Reading an antibody interface on a DUF5082 domain

The starting design is an antibody Fv modelled against a helical face of a DUF5082 domain-containing protein from Fictibacillus. Every structure and effect described here is computed, and none has experimental confirmation.

Target sequence: MLGFMDGVRVQRQIESINRDIQQIKEVQLGLLTLQKETNTLSQNIARDVTQETREDIWKGKKQQEYKDMYESLDKTLSMFKGDIGQQVYYMEYWIYYLEGERSRLMVSLHEMKEALKKQESTK

Starting design: VH: QVQLVQSGAEVKKPGASVKLSCKASGYTFTRHAIHWVRQAPGQSLEWLGWILPHQGVAQYSQKFQDRVTITRDTSARTSYMELSSLRSGDTAVYFCARDYFSIGPYYLDYWGKGTLVTVSS VL: DIQMTQSPDSLAVSLGERATINCKSSQSVYNSTYQKNSLAWYQQKPGQPPKVLIYWASNRVSGVPDRFSASGSGTDFTLTISSLQAADVAVYYCHQSYGGYWTFGQGTKVEIK

Predicted starting complex, target first:
């Protein structure tokens, strides 16, 4: 009875890990999509800024302020893209870690089942 | 002994595509990111992107995201990099490199010898 | 993207003398999760791929001679060769690895004077 309840507990831990792995994979793919979209946004903004400042009759202080605002935005988007990339990598590491923990628990569960079989056969 | 063995030199015309390979050995392929980095003659190193081989997910530099695709074949322990719409400015040596896996920050601890791609009309 | 600027572009140093290479990033490369600067230094000799010397701004890779050292944080980083040897003639690159995208400095060529 006691060894049976320990096996149920370990099985539930394995199932929880499986759900966590699946959720992390889904978030990871979403972040990669977001990173690609952010890259595309950065490209579109750079192109638009080049167009707006190339043939400008309104050169001078206003044009420089616009370019300075673009440079600040570009730094923010670069940080955001860096943060996305870091999270994708952390999620790969966590998937790998959780797979290792699941393997350890599967071995433990197998050993518990073998021990119960031994007790039953000596009866 | 970690090794990254790259495919042979390529000569291409502008507008074509090239697909390079990088076969890994001496370590667990799925535990380390593979990066692709190029170097034009006499120029600095330029990062193209990386792939996480376990899930097959890749990230690309902004400059190349519309032209580069990085993939892998886990059973062959090989990464591939394909660059499309080639132009003369793409003439370079293309390296693959292994990321030192761990929790980061990352650095590239083993490099292939590089593959020369020449783009000429 | 984060720009990496090295200085000088080339450096001539007498054998046994000190060589100093600077690297500046356009924004911080500090990773608060690991409490480390995501900055590495590479050596590249002619006809060879790059070889990593330093990671996390200051940590020497195993097998790299003690004459190589590095320091810095945030946006300003330094590689020092305390006593230049003939084997140290190469181009040196700094490299930031913040997040999922990476950039290299333009390189510093070190020569014997």
């Amino acid at each position: 009875m006691l060894g049976f309840m320990d096996g149920v507990r370990v099985q539930r831990q394995i199932e929880s890990i499986n759900r966590d792995i699946q959720q992390i994979k889904e978030v990871q793919l979403g972040l990669l999509t977001l990173q690609k979209e952010t890259n595309t946004l950065s490209q579109n903004i750079a192109r638009d800024v080049t167009q707006e400042t190339r043939e400008d009759i309104w050169k001078g202080k206003k044009q420089q302020e616009y370019k300075d605002m673009y440079e600040s935005l570009d730094k923010t988007l670069s940080m955001f893209k860096g943060d996305i990339g870091q999270q994708v990598y952390y999620m790969e590491y966590w998937i790998y870690y959780l797979e290792g923990e699941r393997s350890r628990l599967m071995v433990s569960l197998h050993e518990m089942k073998e021990a119960l079989k031994k007790q039953e056969s000596t009866k | 002994q970690v090794q990254l063995v790259q495919s042979g030199a390529e000569v291409k015309k502008p507008g074509a595509s090239v697909k390079l390979s990088c076969k890994a050995s001496g370590y667990t392929f799925t535990r380390h990111a593979i990066h692709w980095v190029r170097q034009a003659p006499g120029q600095s190193l330029e990062w193209l992107g990386w792939i996480l081989p376990h899930q097959g997910v890749a990230q690309y530099s902004q400059k190349f995201q519309d032209r580069v695709t990085i993939t892998r074949d886990t059973s062959a322990r090989t990464s591939y990099m394909e660059l499309s719409s080639l132009r003369s400015g793409d003439t370079a040596v293309y390296f693959c490199a292994r990321d030192y896996f761990s929790i980061g920050p990352y650095y590239l601890d083993y490099w292939g010898k590089g593959t020369l791609v020449t783009v000429s009309s | 993207d984060i720009q990496m600027t090295q200085s000088p572009d080339s450096l001539a140093v007498s054998l046994g003398e000190r060589a100093t290479i600077n690297c500046k990033s356009s924004q911080s490369v500090y990773n608060s999760t690991y409490q480390k600067n995501s900055l590495a230094w590479y050596q590249q000799k002619p006809g060879q791929p790059p070889k990593v010397l330093i990671y996390w701004a200051s940590n020497r890779v195993s097998g790299v001679p003690d004459r190589f050292s590095a320091s810095g944080s945030g946006t300003d980083f330094t590689l020092t060769i305390s006593s230049l040897q003939a084997a140290d003639v190469a181009v040196y690159y700094c490299h930031q690895s913040y997040g999922g995208y990476w950039t290299f400095g333009q390189g510093t060529k070190v020569e014997i004077k």

Numbering runs sequentially along each chain, and binder residues are marked VH or VL. In CDR-H2, VH L52 lies against target V88, Y89 and E92, while CDR-H3 meets target Y89 and Y93. VH framework residues hydrogen-bond around target N39, and VL covers target S78 to Y90. Each variant is compared with its parent, the best design so far.

1. Does combining VH V57M, VL Y98I and VL G99I favour or disfavour binding? Result: It strongly disfavours predicted binding. In the parent, VH V57 rests on target Q28 and L32, and VL Y98 in CDR-L3 hydrogen-bonds to target D83. Isoleucine cannot make that bond, and the other substitutions add bulk. With no reliable pose for the variant, the cause stays open.

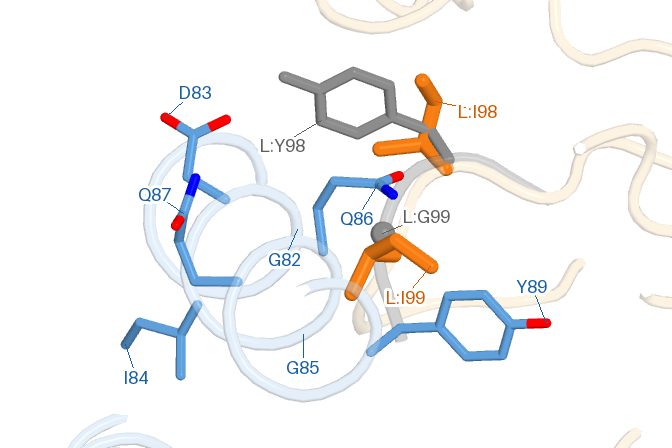
VL G99I and Y98I, laid onto the parent's pose near target G82, D83 and Q86, with old side chains gray, new ones orange and target residues blue. The close-ups each come from a single predicted structure, whose polar contacts are dashed; the text follows the consensus of the predictions, so the two can differ.

2. In which direction does binding move with VH I103P and VL G99F? Result: The prediction stays about level. Proline in CDR-H3 gives up the isoleucine's packing on target Y93, while phenylalanine settles against target G85, Q86 and Y89, which glycine hardly reached. Gain and loss may cancel, and the parent stays.

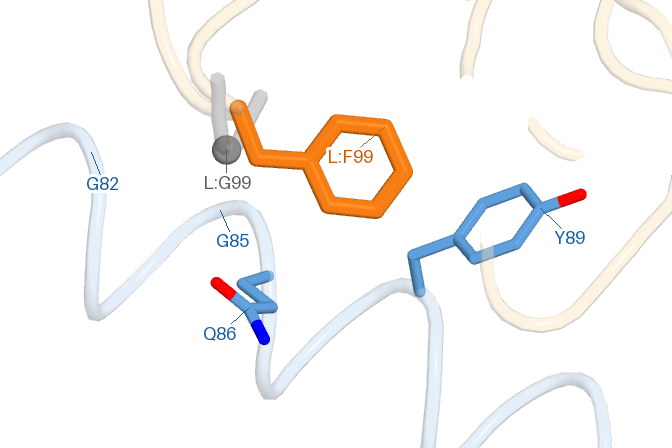
VL G99F beside target G82, G85, Q86 and Y89.

3. Tighter or looser binding after VH R31L, VH I103T and VL T33L? Result: Looser, as modelled. VH R31 in CDR-H1 lies against target Y96 and hydrogen-bonds to it, a bond leucine cannot supply. Threonine offers target Y93 less nonpolar surface, and VL T33 only grazed target Y90. The variant's placement is uncertain, so these are only possible causes.

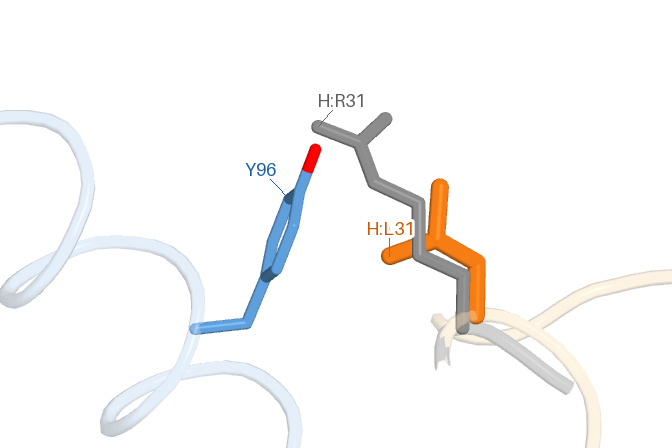
VH R31L beside target Y96.

4. Do VH A58Y and VH Q59H impair binding? Result: Yes, predicted binding is impaired. These CDR-H2 positions originally sit by target L32 and Q35. The Fv now adopts a different pose, with the histidine against target Y97 and G100 and the tyrosine brushing Y97. The new rings may fit the original site poorly.

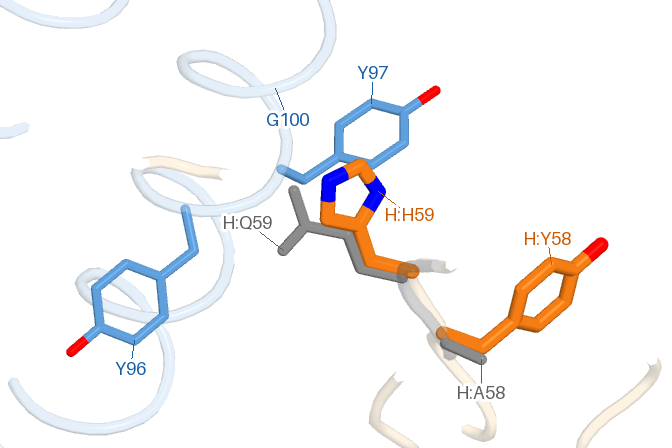
VH Q59H and A58Y near target Y96, Y97 and G100, with the parent laid onto the new pose.

5. Would VH R31M with VL Q27I be a step backward? Result: Yes, computed binding worsens greatly. Methionine keeps a long side chain but lacks arginine's hydrogen-bond donors for target Y96. In CDR-L1, a branched isoleucine replaces the glutamine lying on target M79. No dependable pose emerges, although a second setback involving VH R31 suggests its polar tip matters.

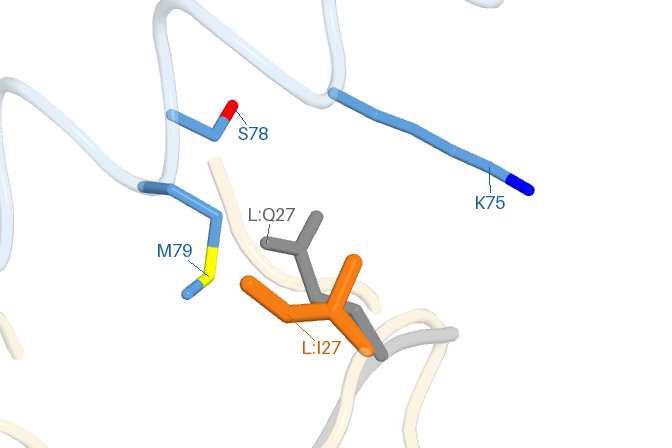
VL Q27I, laid onto the parent's pose near target K75, S78 and M79.

6. Do VH L52Y and VL G99Y reduce the hold on the target? Result: Yes, the predicted hold is much reduced. VH L52 fits against target V88, Y89 and E92, where tyrosine may be too large. VL position 99 accommodated a ring in variant 2, which points suspicion toward VH position 52, but there is no trustworthy pose to check.

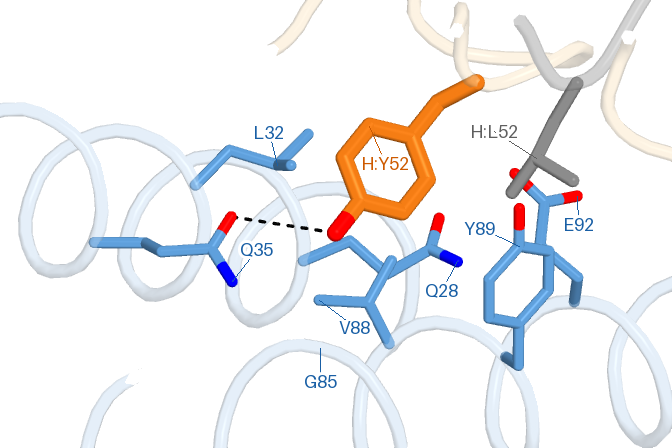
VH L52Y among target L32, V88, Y89 and E92.

7. Does the pair VH W50V and VH F101Y favour or disfavour binding? Result: It favours predicted binding, and this variant becomes the parent. The CDR-H2 tryptophan made no consistent target contact, and valine just reaches target Y89. In CDR-H3, phenylalanine lay on target Y89 and Y93; tyrosine hydrogen-bonds to their backbone and lies on Y89 and E92. VH H35 also gains a hydrogen bond to target Y89, and VH Q59 meets target V88. Removing bulk may let the surfaces settle together, though the two substitutions cannot be credited separately.

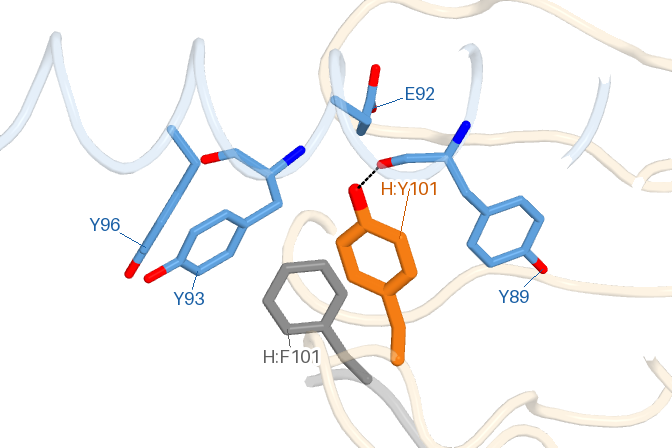
VH F101Y beside target Y89, E92, Y93 and Y96.

8. Which way does binding go with VH L52F, VH V57I and VH I103D? Result: Sharply downward in the prediction. The first two enlarge side chains already touching the target, at V88, Y89 and E92 and at L32 respectively. Aspartate puts a charge where isoleucine lay on target Y90 and Y93. Crowding or charge burial could be responsible, but the pose is unresolved.

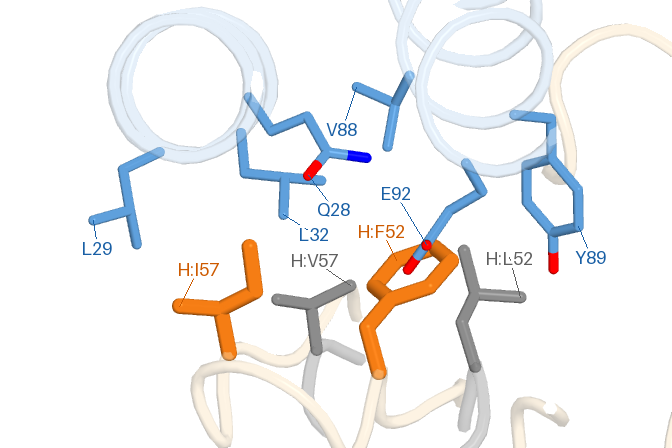
VH L52F and V57I near target L32, V88, Y89 and E92.

9. Is binding tighter or looser after VH H54R and VL S97T? Result: Far looser, as computed. VH H54 in CDR-H2 rests on target E92 and E99, with a backbone hydrogen bond to the first and a hydrogen bond to the second. VL S97 has no lasting contact. Arginine might seem suited to glutamates, yet no convincing pose results; perhaps the site needs histidine's compact shape.

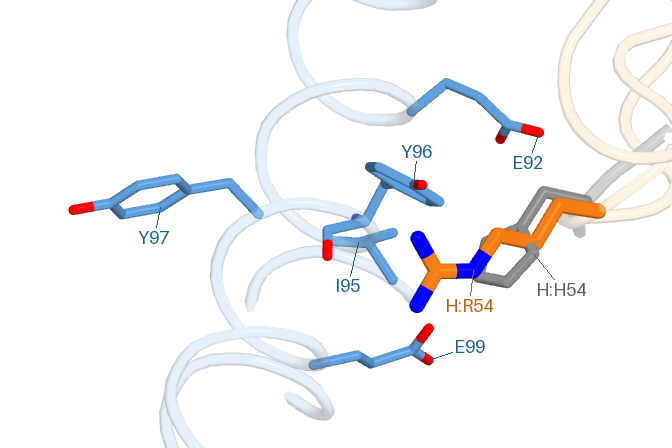
VH H54R, laid onto the parent's pose near target E92, Y96 and E99.

10. Does VH H54R with VL Y34K impair binding? Result: Yes, severely in the model. VL Y34 in CDR-L1 only skims target Y90, so it has little direct contact to lose. The Fv again cannot be placed reliably, making the shared arginine the likelier cause.

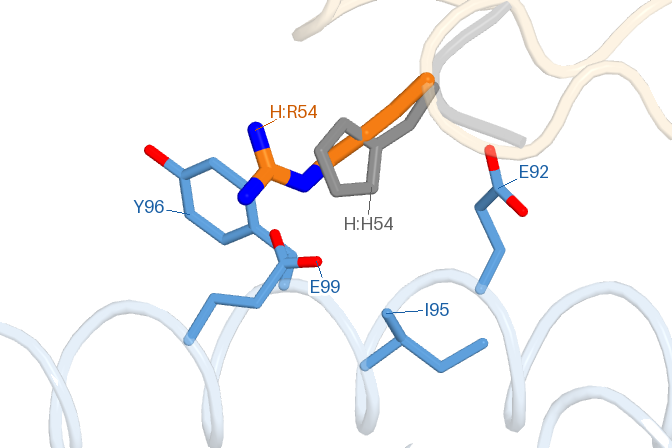
VH H54R, laid onto the parent's pose beside target E92, I95, Y96 and E99.

11. Would VH H54R with VL G99S set the binder back? Result: Yes, predicted binding falls a long way. The pose shifts: the arginine leaves the glutamates and grazes target Y90, while the serine ends up near target Y96 and E99. VH D99 gains a hydrogen bond to target Y93, but VH L52 loses target V88 and E92, and VH Q55 loses its backbone bond to E92.

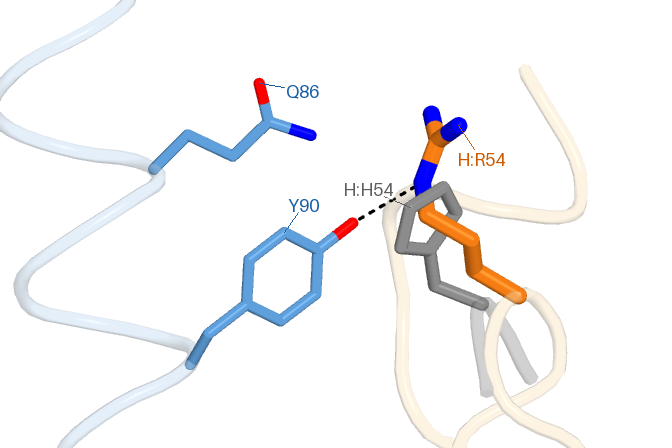
VH H54R near target Q86 and Y90, with the parent laid onto the new pose.

12. Do VH V50W, VH H54R and VL Y34K together weaken the hold? Result: Yes, the modelled hold is far weaker. In a shifted pose, the restored tryptophan lies on target Y93, Y96 and Y97, the arginine meets target Y90, and the lysine forms a salt bridge with target E92. Meanwhile VH L52 leaves target V88 and Y89. Attractive new contacts apparently cannot make up for displacing CDR-H2.

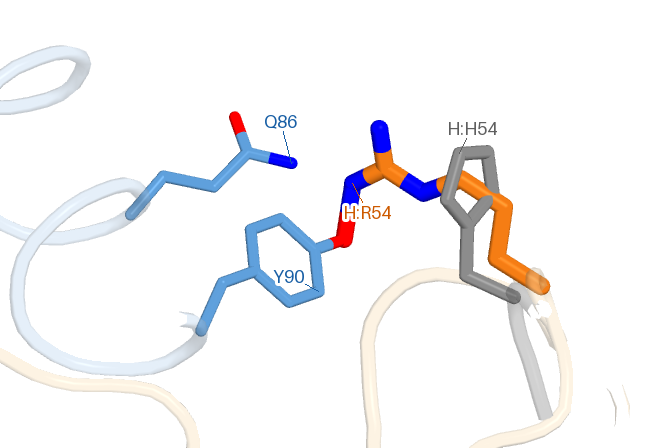
VH H54R beside target Q86 and Y90, with the parent laid onto the new pose.

13. Do VH Q55R, VH Q59M and VL Y101F favour or disfavour binding? Result: They favour predicted binding, and all three are carried forward. The CDR-H2 arginine keeps glutamine's contacts with target K25, E92 and I95, adding a salt bridge to E92 and a hydrogen bond to target Q28, despite the like charge of K25. Methionine retains target L32, Q35 and V88 and extends to G85 and Y89, a largely nonpolar patch suited to its flexible chain. In CDR-L3, phenylalanine gives up a hydrogen bond to target N39 but keeps K81 and meets Q35. VH L52 and H54 shed some contacts, and the gain belongs to the combination.

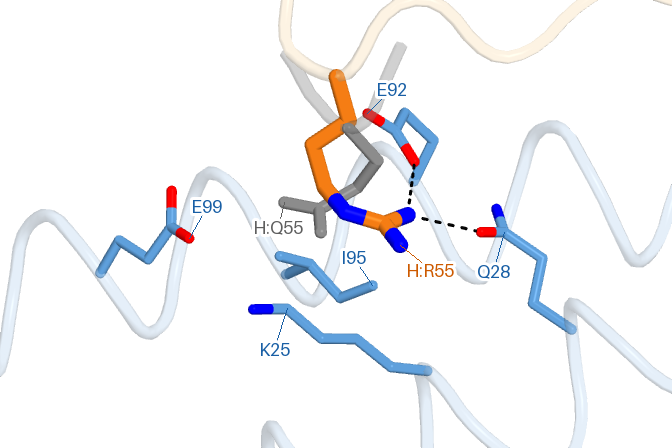
VH Q55R among target K25, Q28, E92, I95 and E99.

14. In which direction do VH V50A and VL Y98F move binding? Result: Downward, by prediction, so the parent stays. Alanine, like valine, scarcely reaches target Y89. Phenylalanine still lies on target M79 but lacks the hydroxyl that bonded to D83, and VH M59 loses target L32. The missing hydrogen bond is a plausible cause, though the smaller alanine may contribute.

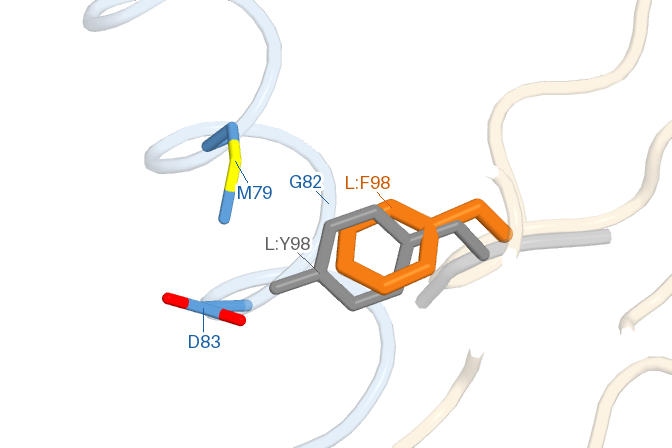
VL Y98F beside target M79, G82 and D83.

The best design is variant 13, carrying VH W50V, Q55R, Q59M and F101Y with VL Y101F. Its interface is confidently modelled, and it is predicted to bind far better than the starting design.

Final design: VH: QVQLVQSGAEVKKPGASVKLSCKASGYTFTRHAIHWVRQAPGQSLEWLGVILPHRGVAMYSQKFQDRVTITRDTSARTSYMELSSLRSGDTAVYFCARDYYSIGPYYLDYWGKGTLVTVSS VL: DIQMTQSPDSLAVSLGERATINCKSSQSVYNSTYQKNSLAWYQQKPGQPPKVLIYWASNRVSGVPDRFSASGSGTDFTLTISSLQAADVAVYYCHQSYGGFWTFGQGTKVEIK

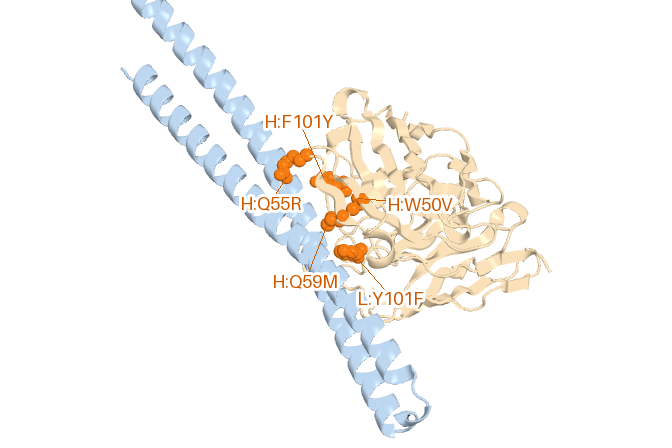
The whole final complex, with the target pale blue, the binder pale orange and side chains that differ from the start as orange spheres.

What does this target want? The predictions favour enclosing target Y89, with packing from VH A33, L52, M59, Y101 and Y106 and hydrogen bonds from VH H35 and D99. Nearby, they favour moderate aliphatic side chains: valine at VH 50 and 57, leucine at VH 52 and methionine at VH 59.

Around that centre they favour matched polar groups: VH R55 for target E92, VH H54 for E99, VH R31 for Y96 and VL Y98 for D83. The framework contributes too, through VH Y60, Q62 and Q65 around target N39 and VL D1 at target K81.

The predictions argue against arginine at VH 54, rings at VH 52, nonpolar replacements for VH R31 and removing the hydroxyl of VL Y98. Each warning is an inference from combined substitutions.